Interviewer: The binder covers a helical face and neighboring strands and loops of its target, a cyclic di-GMP receptor atypical PilZ domain-containing protein from Pseudomonadota.

The target is: MDRLNRVLSQEGVSYFTAIPLSWHPEAELSDGDIAVWMYGNVTLLRALATIEAMQPELDGDLGAGVGKVLERLEFKIDLTLSLVAKLLTQHAVRPSTCPVFVSAEGMEWISKEAAMEGDDIVISAYISPKLPQPLVLPAKIKSIQSESGGTRIYATFTHLSEEAQDWLSRTVFRYHRREVQQHSR

The starting 64-residue minibinder is: MSKEERNAFGKFQMEYYLEKYEKYYGDEDTEESKKLKEIIKGLADPDLTPEEILLNIYIVLFKI

Computed backbone of the complex, before any changes:
């Protein structure tokens, strides 16, 4: 069953998630659009890394009760930020949740829409429920495979700035480690 | 635009926070914990008014 998770993308560190994801063909990319997207992507990924690095390291020396109180406080803060974001982005249209494999080099998912190898596309992916802003990732469809549920697509990212590539790699590695730790228990 | 398309990110958030809610509050049956669960479900409601969202923020910060 899990054997079908990465059919088209066979190399590198990745993680599996179910997130709001959409994509569309885009034949003409301007340098201005790319610059705006890469700035947004870096900003998002840095913010996410900062938020996730701020977890308290309260080992047994402080007692389990204190750790639980701090986790609940962090939960309330995160929820509050999500509610504030909802207030600011109310009624925005967002894509449906989609199972996806995410690596530093590309994404693999199953689409109901037609796709062709070599197509230039833009992917919008909401990789964290904590932040209401998507990654916006230009890509090229490298391979496809027909399946009973649609078309399996593997797209590799294009036009990533060096900084965006670095932060994306760090995020993928962090989430991969989280995934491995969850399964090792 | 379908209602489901308007809800997709909110449902993503609601599912995340409900999982955490069960972890941190799952064995509580207080009015506060019930209200918190209702507020989390509100993330998936595309028709909450700004006033309702602001009230939920206040409740999370100061009443729970």
């Amino acid at each position: 069953m899990d054997r079908l998770n990465r059919v088209l993308s066979q190399e590198g560190v990745s993680y599996f998630t179910a997130i709001p994801l959409s994509w569309h063909p885009e034949a003409e990319l301007s340098d201005g659009d790319i610059a705006v997207w890469m700035y947004g992507n870096v900003t998002l990924l840095r913010a996410l890394a900062t938020i996730e690095a701020m977890q308290p390291e309260l080992d047994g020396d402080l007692g389990a009760g204190v750790g639980k109180v701090l986790e609940r406080l962090e939960f309330k803060i995160d929820l509050t930020l999500s509610l504030v974001a909802k207030l600011l982005t109310q009624h925005a249209v967002r894509p449906s949740t989609c199972p996806v494999f995410v690596s530093a080099e590309g994404m693999e998912w199953i689409s109901k829409e037609a796709a062709m190898e070599g197509d230039d596309i833009v992917i919008s992916a909401y990789i964290s429920p904590k932040l209401p802003q998507p990654l916006v990732l230009p890509a090229k469809i490298k391979s496809i495979q027909s399946e009973s549920g649609g078309t399996r697509i593997y797209a590799t990212f294009t036009h990533l700035s060096e900084e965006a590539q670095d932060w994306l790699s760090r995020t993928v590695f962090r989430y991969h480690r989280r995934e491995v730790q969850q399964h090792s228990r | 635009m379908s209602k489901e398309e308007r809800n997709a990110f909110g449902k993503f958030q609601m599912e995340y926070y409900l999982e955490k809610y069960e972890k941190y509050y799952g064995d509580e049956d207080t009015e506060e914990s019930k209200k918190l669960k209702e507020i989390i479900k509100g993330l998936a409601d595309p028709d909450l008014t700004p006033e309702e969202i602001l009230l939920n923020i206040y409740i999370v910060l100061f009443k729970i």

Designer: All structures and binding changes here are computed, with nothing measured in a lab. Each step mutates the binder and is compared with the incumbent, the best design so far.

Interviewer: Take L48V+K63L. Both sit in loops: L48's backbone hydrogen-bonds to target Q90, while K63 has no steady partner. Beneficial, detrimental or neutral?

Designer: Detrimental, the prediction says, so the incumbent stays. V48 keeps that bond and L63 remains unengaged. Binder F9 trades target P129 for P20, but the contacts offer no clear explanation.

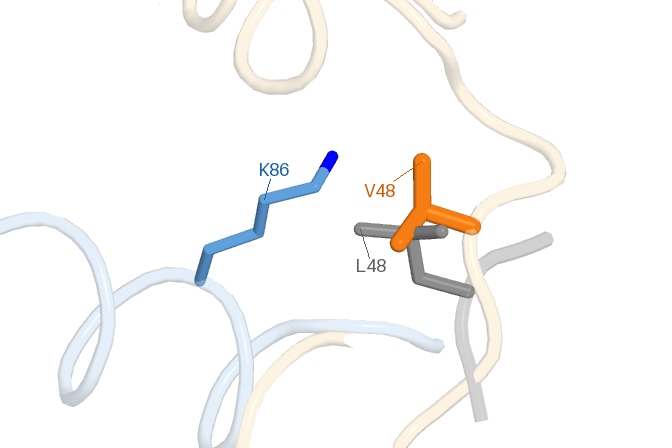
L48V is shown near target K86, with the old side chain gray, the new one orange and target residues blue. Throughout, dashed lines are the polar contacts of just the one model drawn; some don't hold up in repeat predictions, and the text doesn't count them.

Interviewer: In helix 1, F9 rests against target R94, Y126, P129 and P132, while loop residue E28 forms a salt bridge with target R72. Is F9Y+E28Q stronger or weaker?

Designer: Much weaker in the prediction, and discarded. The binder has no reliable placement. Losing E28's charge may matter, but the mutations aren't separated.

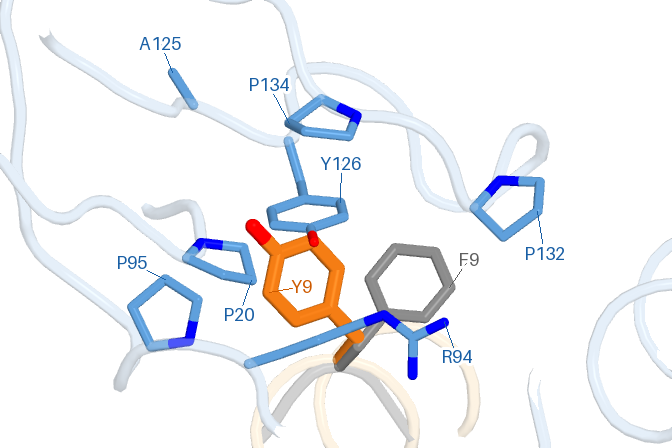
F9Y is overlaid on the earlier pose near target P20, R94, Y126 and P132.

Interviewer: Does A8L+I53A strengthen binding? Loop residue A8 grazes target P20 and R94 through T97; I53, in helix 3, meets target L83, K86 and L87.

Designer: No, predicted binding gets far weaker, and the pair is dropped. The pose is uncertain. Leucine might crowd the target, or alanine might leave a hydrophobic gap.

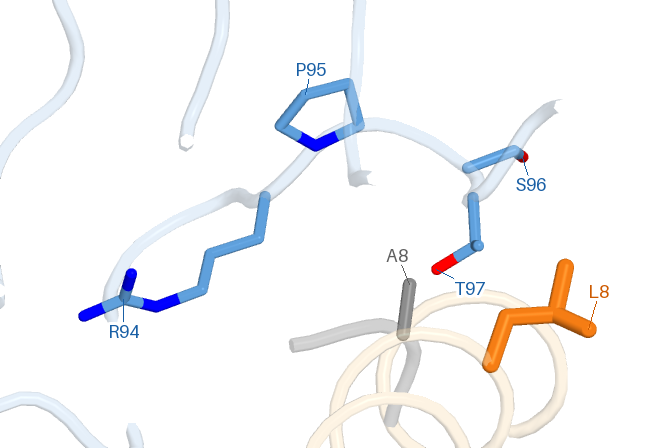
A8L is shown beside target R94, P95, S96 and T97.

Interviewer: How would you label I39L+L61Q? I39, in helix 2, touches target L83, and L61, in helix 3, touches target T80.

Designer: Strongly detrimental by prediction, so the incumbent holds. No dependable complex emerges. Polar glutamine may suit that packing poorly, though leucine's different branching could also contribute.

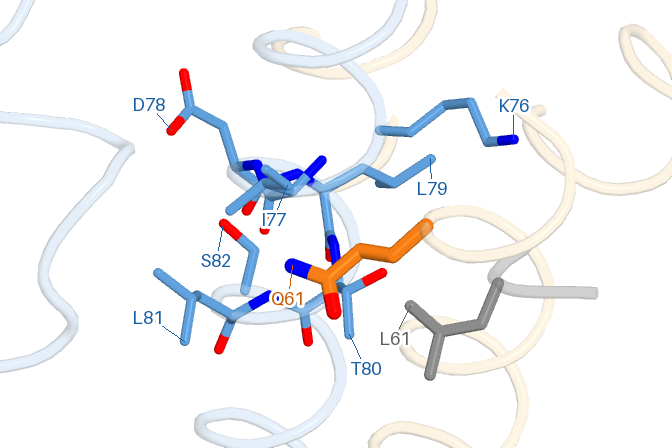
L61Q is overlaid on the earlier pose near target K76, L79 and T80.

Interviewer: F12, in helix 1, lies against target I19, P20, Y126, S128 and P129, and L48 has its backbone bond. Stronger or weaker with F12W+L48I?

Designer: Predicted stronger, and both mutations carry forward. W12 keeps those neighbors, reaches target T97 and hydrogen-bonds to target A18's backbone. I48 only brushes target K86 and Q90. The larger ring plausibly fills this site better, although its effect isn't isolated.

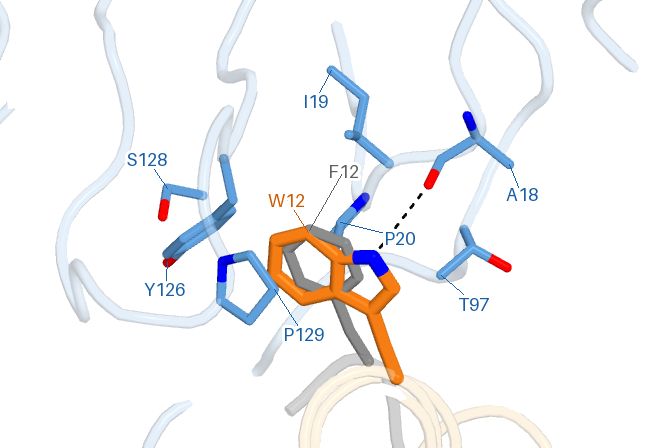
F12W is shown among target A18, I19, P20, T97, Y126 and P129.

Interviewer: Does K20G+L43A improve binding? K20, in helix 1, leans on target F75. L43, in helix 2, contacts target L83 and bonds through its backbone to K86.

Designer: No, predicted binding stays about the same, and the incumbent remains. G20 hardly reaches F75, while A43 loses L83 but keeps the backbone bond. Neither long side chain seems essential.

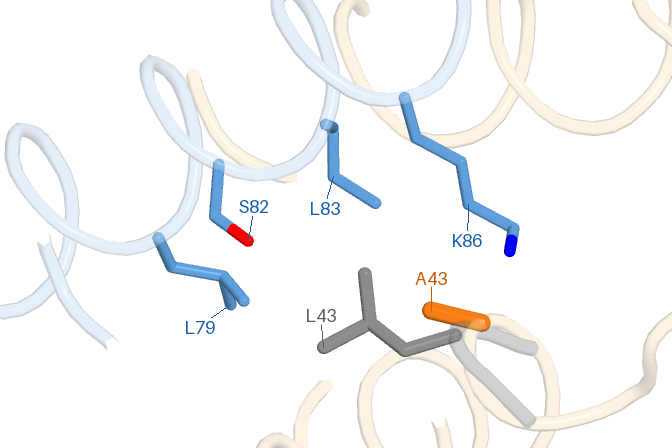
L43A is shown near target L79, S82, L83 and K86.

Interviewer: Q13, in helix 1, touches target P129 and hydrogen-bonds to its backbone. I40, in helix 2, meets target F75 and L79. What label fits Q13R+I40F?

Designer: Strongly detrimental, as modelled, and it isn't kept. Both retain their partners, and R13 adds a bond to target L131's backbone. However, binder A8 loses target S96, and W12 loses target T97. The extra bulk may disturb the fit.

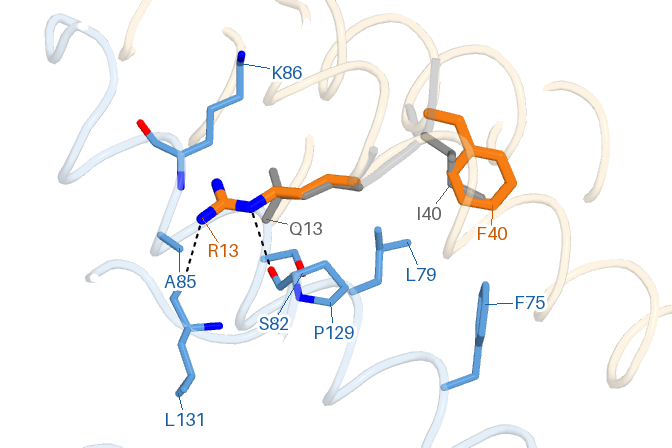
Q13R and I40F are shown with target F75, L79, P129 and L131.

Interviewer: Would K11I+W12Y be stronger or weaker? K11, in helix 1, has no steady contact, whereas W12 spans target A18 through P20, T97, Y126, S128 and P129.

Designer: Weaker, by prediction, so W12 and K11 stay. I11 finds no partner, and Y12 loses the A18 bond, T97 and Y126. Tyrosine probably covers too little of this patch.

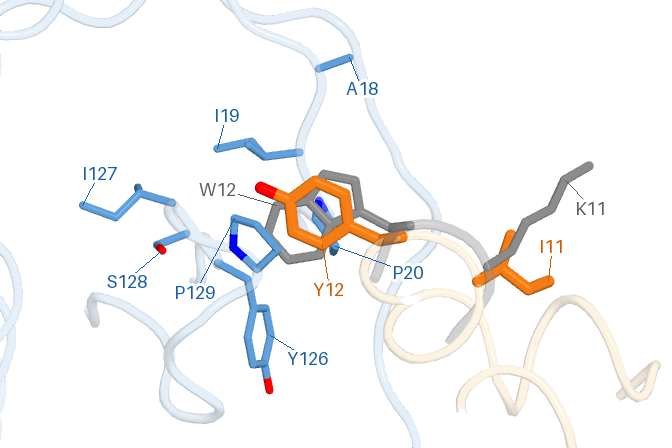
W12Y and K11I are shown near target A18, I19, P20, Y126 and P129.

Interviewer: Y25, in helix 1, contacts target R72 and F75, and G42, in helix 2, skims target K86. Does Y25W+G42L strengthen binding?

Designer: No, expected binding is far weaker, and the pair is rejected. The binder's position becomes unclear. Both side chains grow, so crowding is possible at either site.

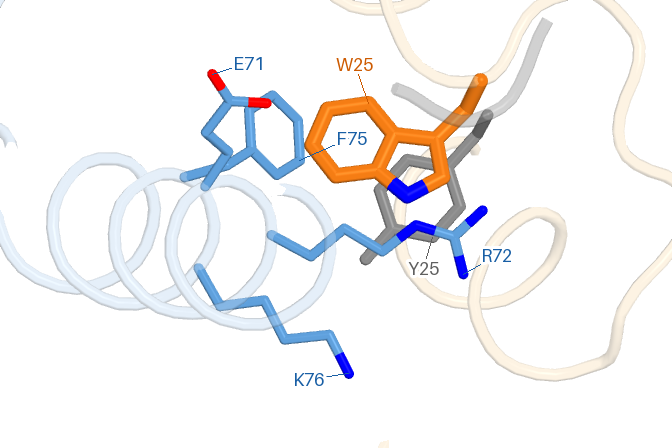
Y25W is overlaid on the earlier pose near target E71, R72, F75 and K76.

Interviewer: Label Y17Q+Y24P, both in helix 1. Y17 touches target F75, D78, L79 and S82, hydrogen-bonding to S82 and D78's backbone. Y24 touches target E71 and F75, with a backbone bond to R72.

Designer: Severely detrimental in the prediction; the incumbent stands. The pose shifts. Q17 keeps the hydrogen bonds but loses F75, and P24 keeps its neighbors without the backbone bond. Lost aromatic packing or a proline-distorted helix could be responsible.

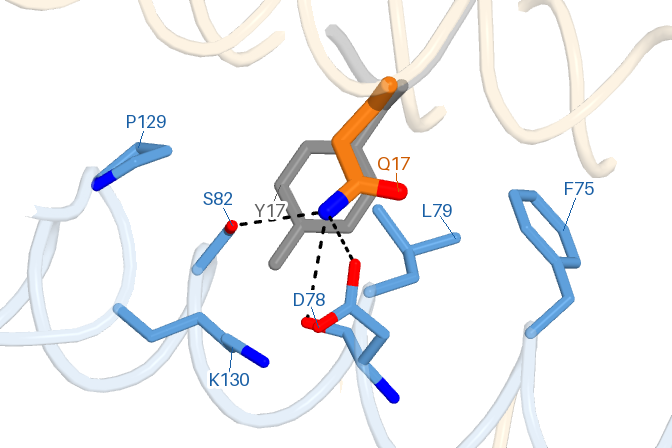
Y17Q is shown beside target F75, D78, L79 and S82.

Interviewer: And N7M+Y17F, stronger or weaker? Loop residue N7 has no steady partner, and Y17 has the packing and bonds just described.

Designer: Predicted stronger, giving a new incumbent. M7 has no steady partner either. F17 gives up the hydrogen bonds but still meets target F75, D78, L79 and S82. Alongside the glutamine result, that suggests the ring matters more than the bonds, though M7 may contribute.

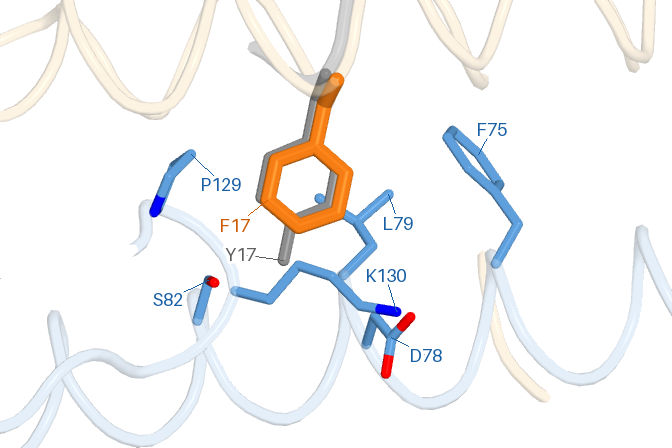
Y17F is shown with target F75, D78, L79 and S82.

Interviewer: Does K20F+L43I strengthen binding? K20 touches target F75, and L43 now meets target S82 and L83, with its backbone bond to K86.

Designer: No, computed binding gets weaker, so neither is kept. F20 still touches F75, while I43 retains only the bond. Since alanine was tolerated at 43, lost packing alone seems insufficient. Isoleucine's branching near the backbone, or F20's bulk, may fit badly.

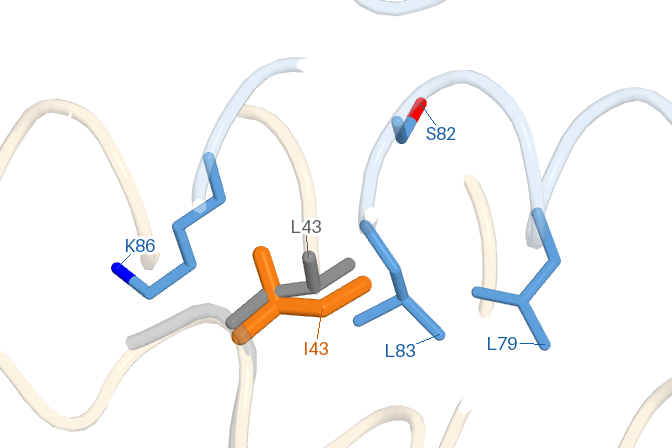
L43I is shown near target L79, S82, L83 and K86.

Interviewer: A8 now touches target S96, and F9 meets target P20, R94 and Y126. What's the label for A8S+F9Y?

Designer: Beneficial, as predicted, and both join the incumbent. S8 only grazes S96, while Y9 keeps its neighbors and hydrogen-bonds to R94. Binder R6 gains a bond to target I110's backbone, and M7 forms backbone bonds with target T97, perhaps securing this loop. F9Y's earlier setback may therefore reflect E28Q or the different surrounding sequence.

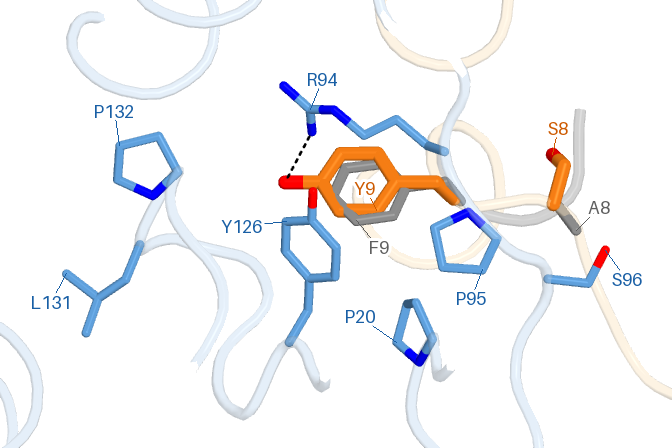
F9Y and A8S are shown near target P20, R94, S96 and Y126.

Interviewer: Y9 has that packing and R94 bond, and Y25 rests against target R72 and F75. Is Y9V+Y25S stronger or weaker?

Designer: Weaker in the model, so both tyrosines stay. V9 keeps the packing and adds target P95 but loses the bond. S25 makes no steady contact. Either loss could explain the decline.

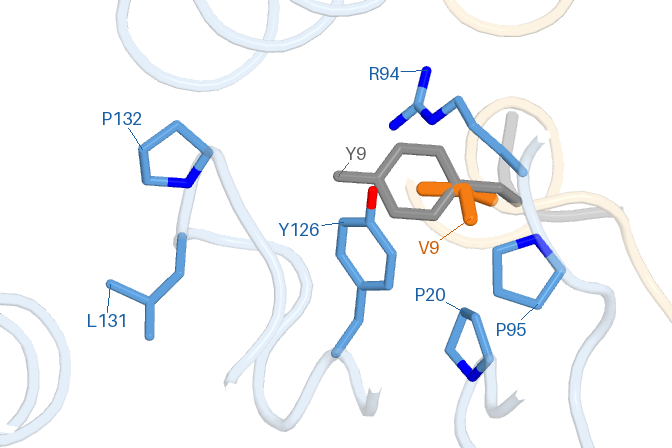
Y9V is shown among target P20, R94, P95 and Y126.

Interviewer: Does E5D+Y21L strengthen binding? Loop residue E5 brushes target T97, and Y21, in helix 1, touches target F75.

Designer: No, predicted binding is about the same, and the incumbent stays. D5 lightly touches target T97 and P99, while L21 keeps F75. Leucine apparently suffices there.

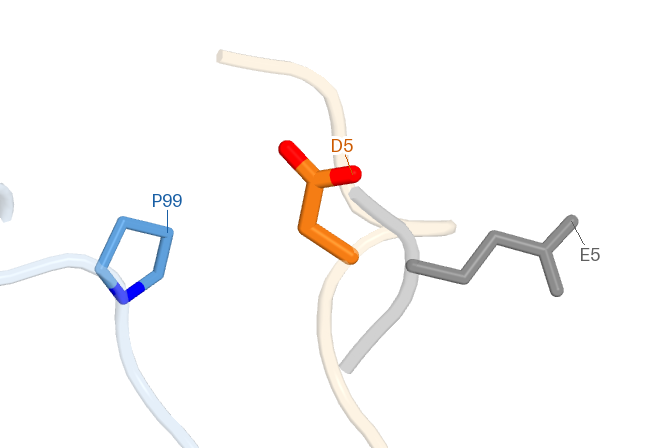
E5D is shown near target P99.

Interviewer: Which design is best overall?

Designer: The one carrying N7M+A8S+F9Y+F12W+Y17F+L48I, with a confidently modelled interface and far better predicted binding than the start.

Its sequence is: MSKEERMSYGKWQMEYFLEKYEKYYGDEDTEESKKLKEIIKGLADPDITPEEILLNIYIVLFKI

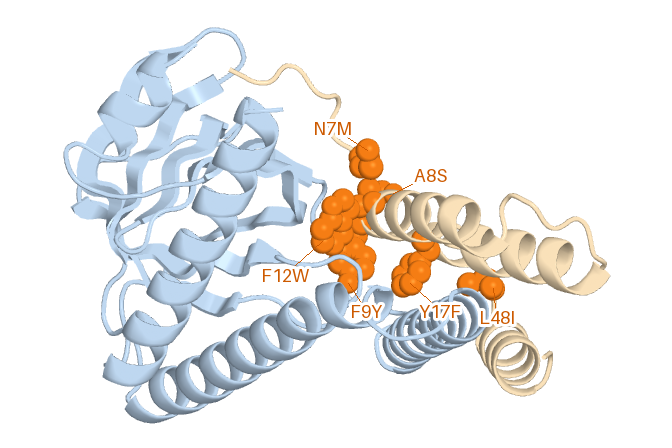
The final complex shows the target in pale blue, the binder in pale orange and side chains changed from the start as orange spheres.

Interviewer: What does this target want from a binder?

Designer: The predictions favor aromatic side chains across two patches. Around target P20, R94, Y126 and P129, that means tryptophan at binder position 12 and tyrosine at 9, beside a small residue at 8. Along the target helix, it means phenylalanine at 17 and tyrosines at 24 and 25 against F75.

The best model also keeps binder I39, I40, I53, I57, V60 and L61 as a hydrophobic surface along that helix, with E28 balancing target R72. Binder positions 5, 20, 21 and 43 tolerate some smaller residues.

The predictions argue against added bulk at 13, 40 or 42, proline at 24, and giving up the ring at 17 or the hydrophobic packing at 53 and 61. Because every mutation came paired, these preferences remain inferences.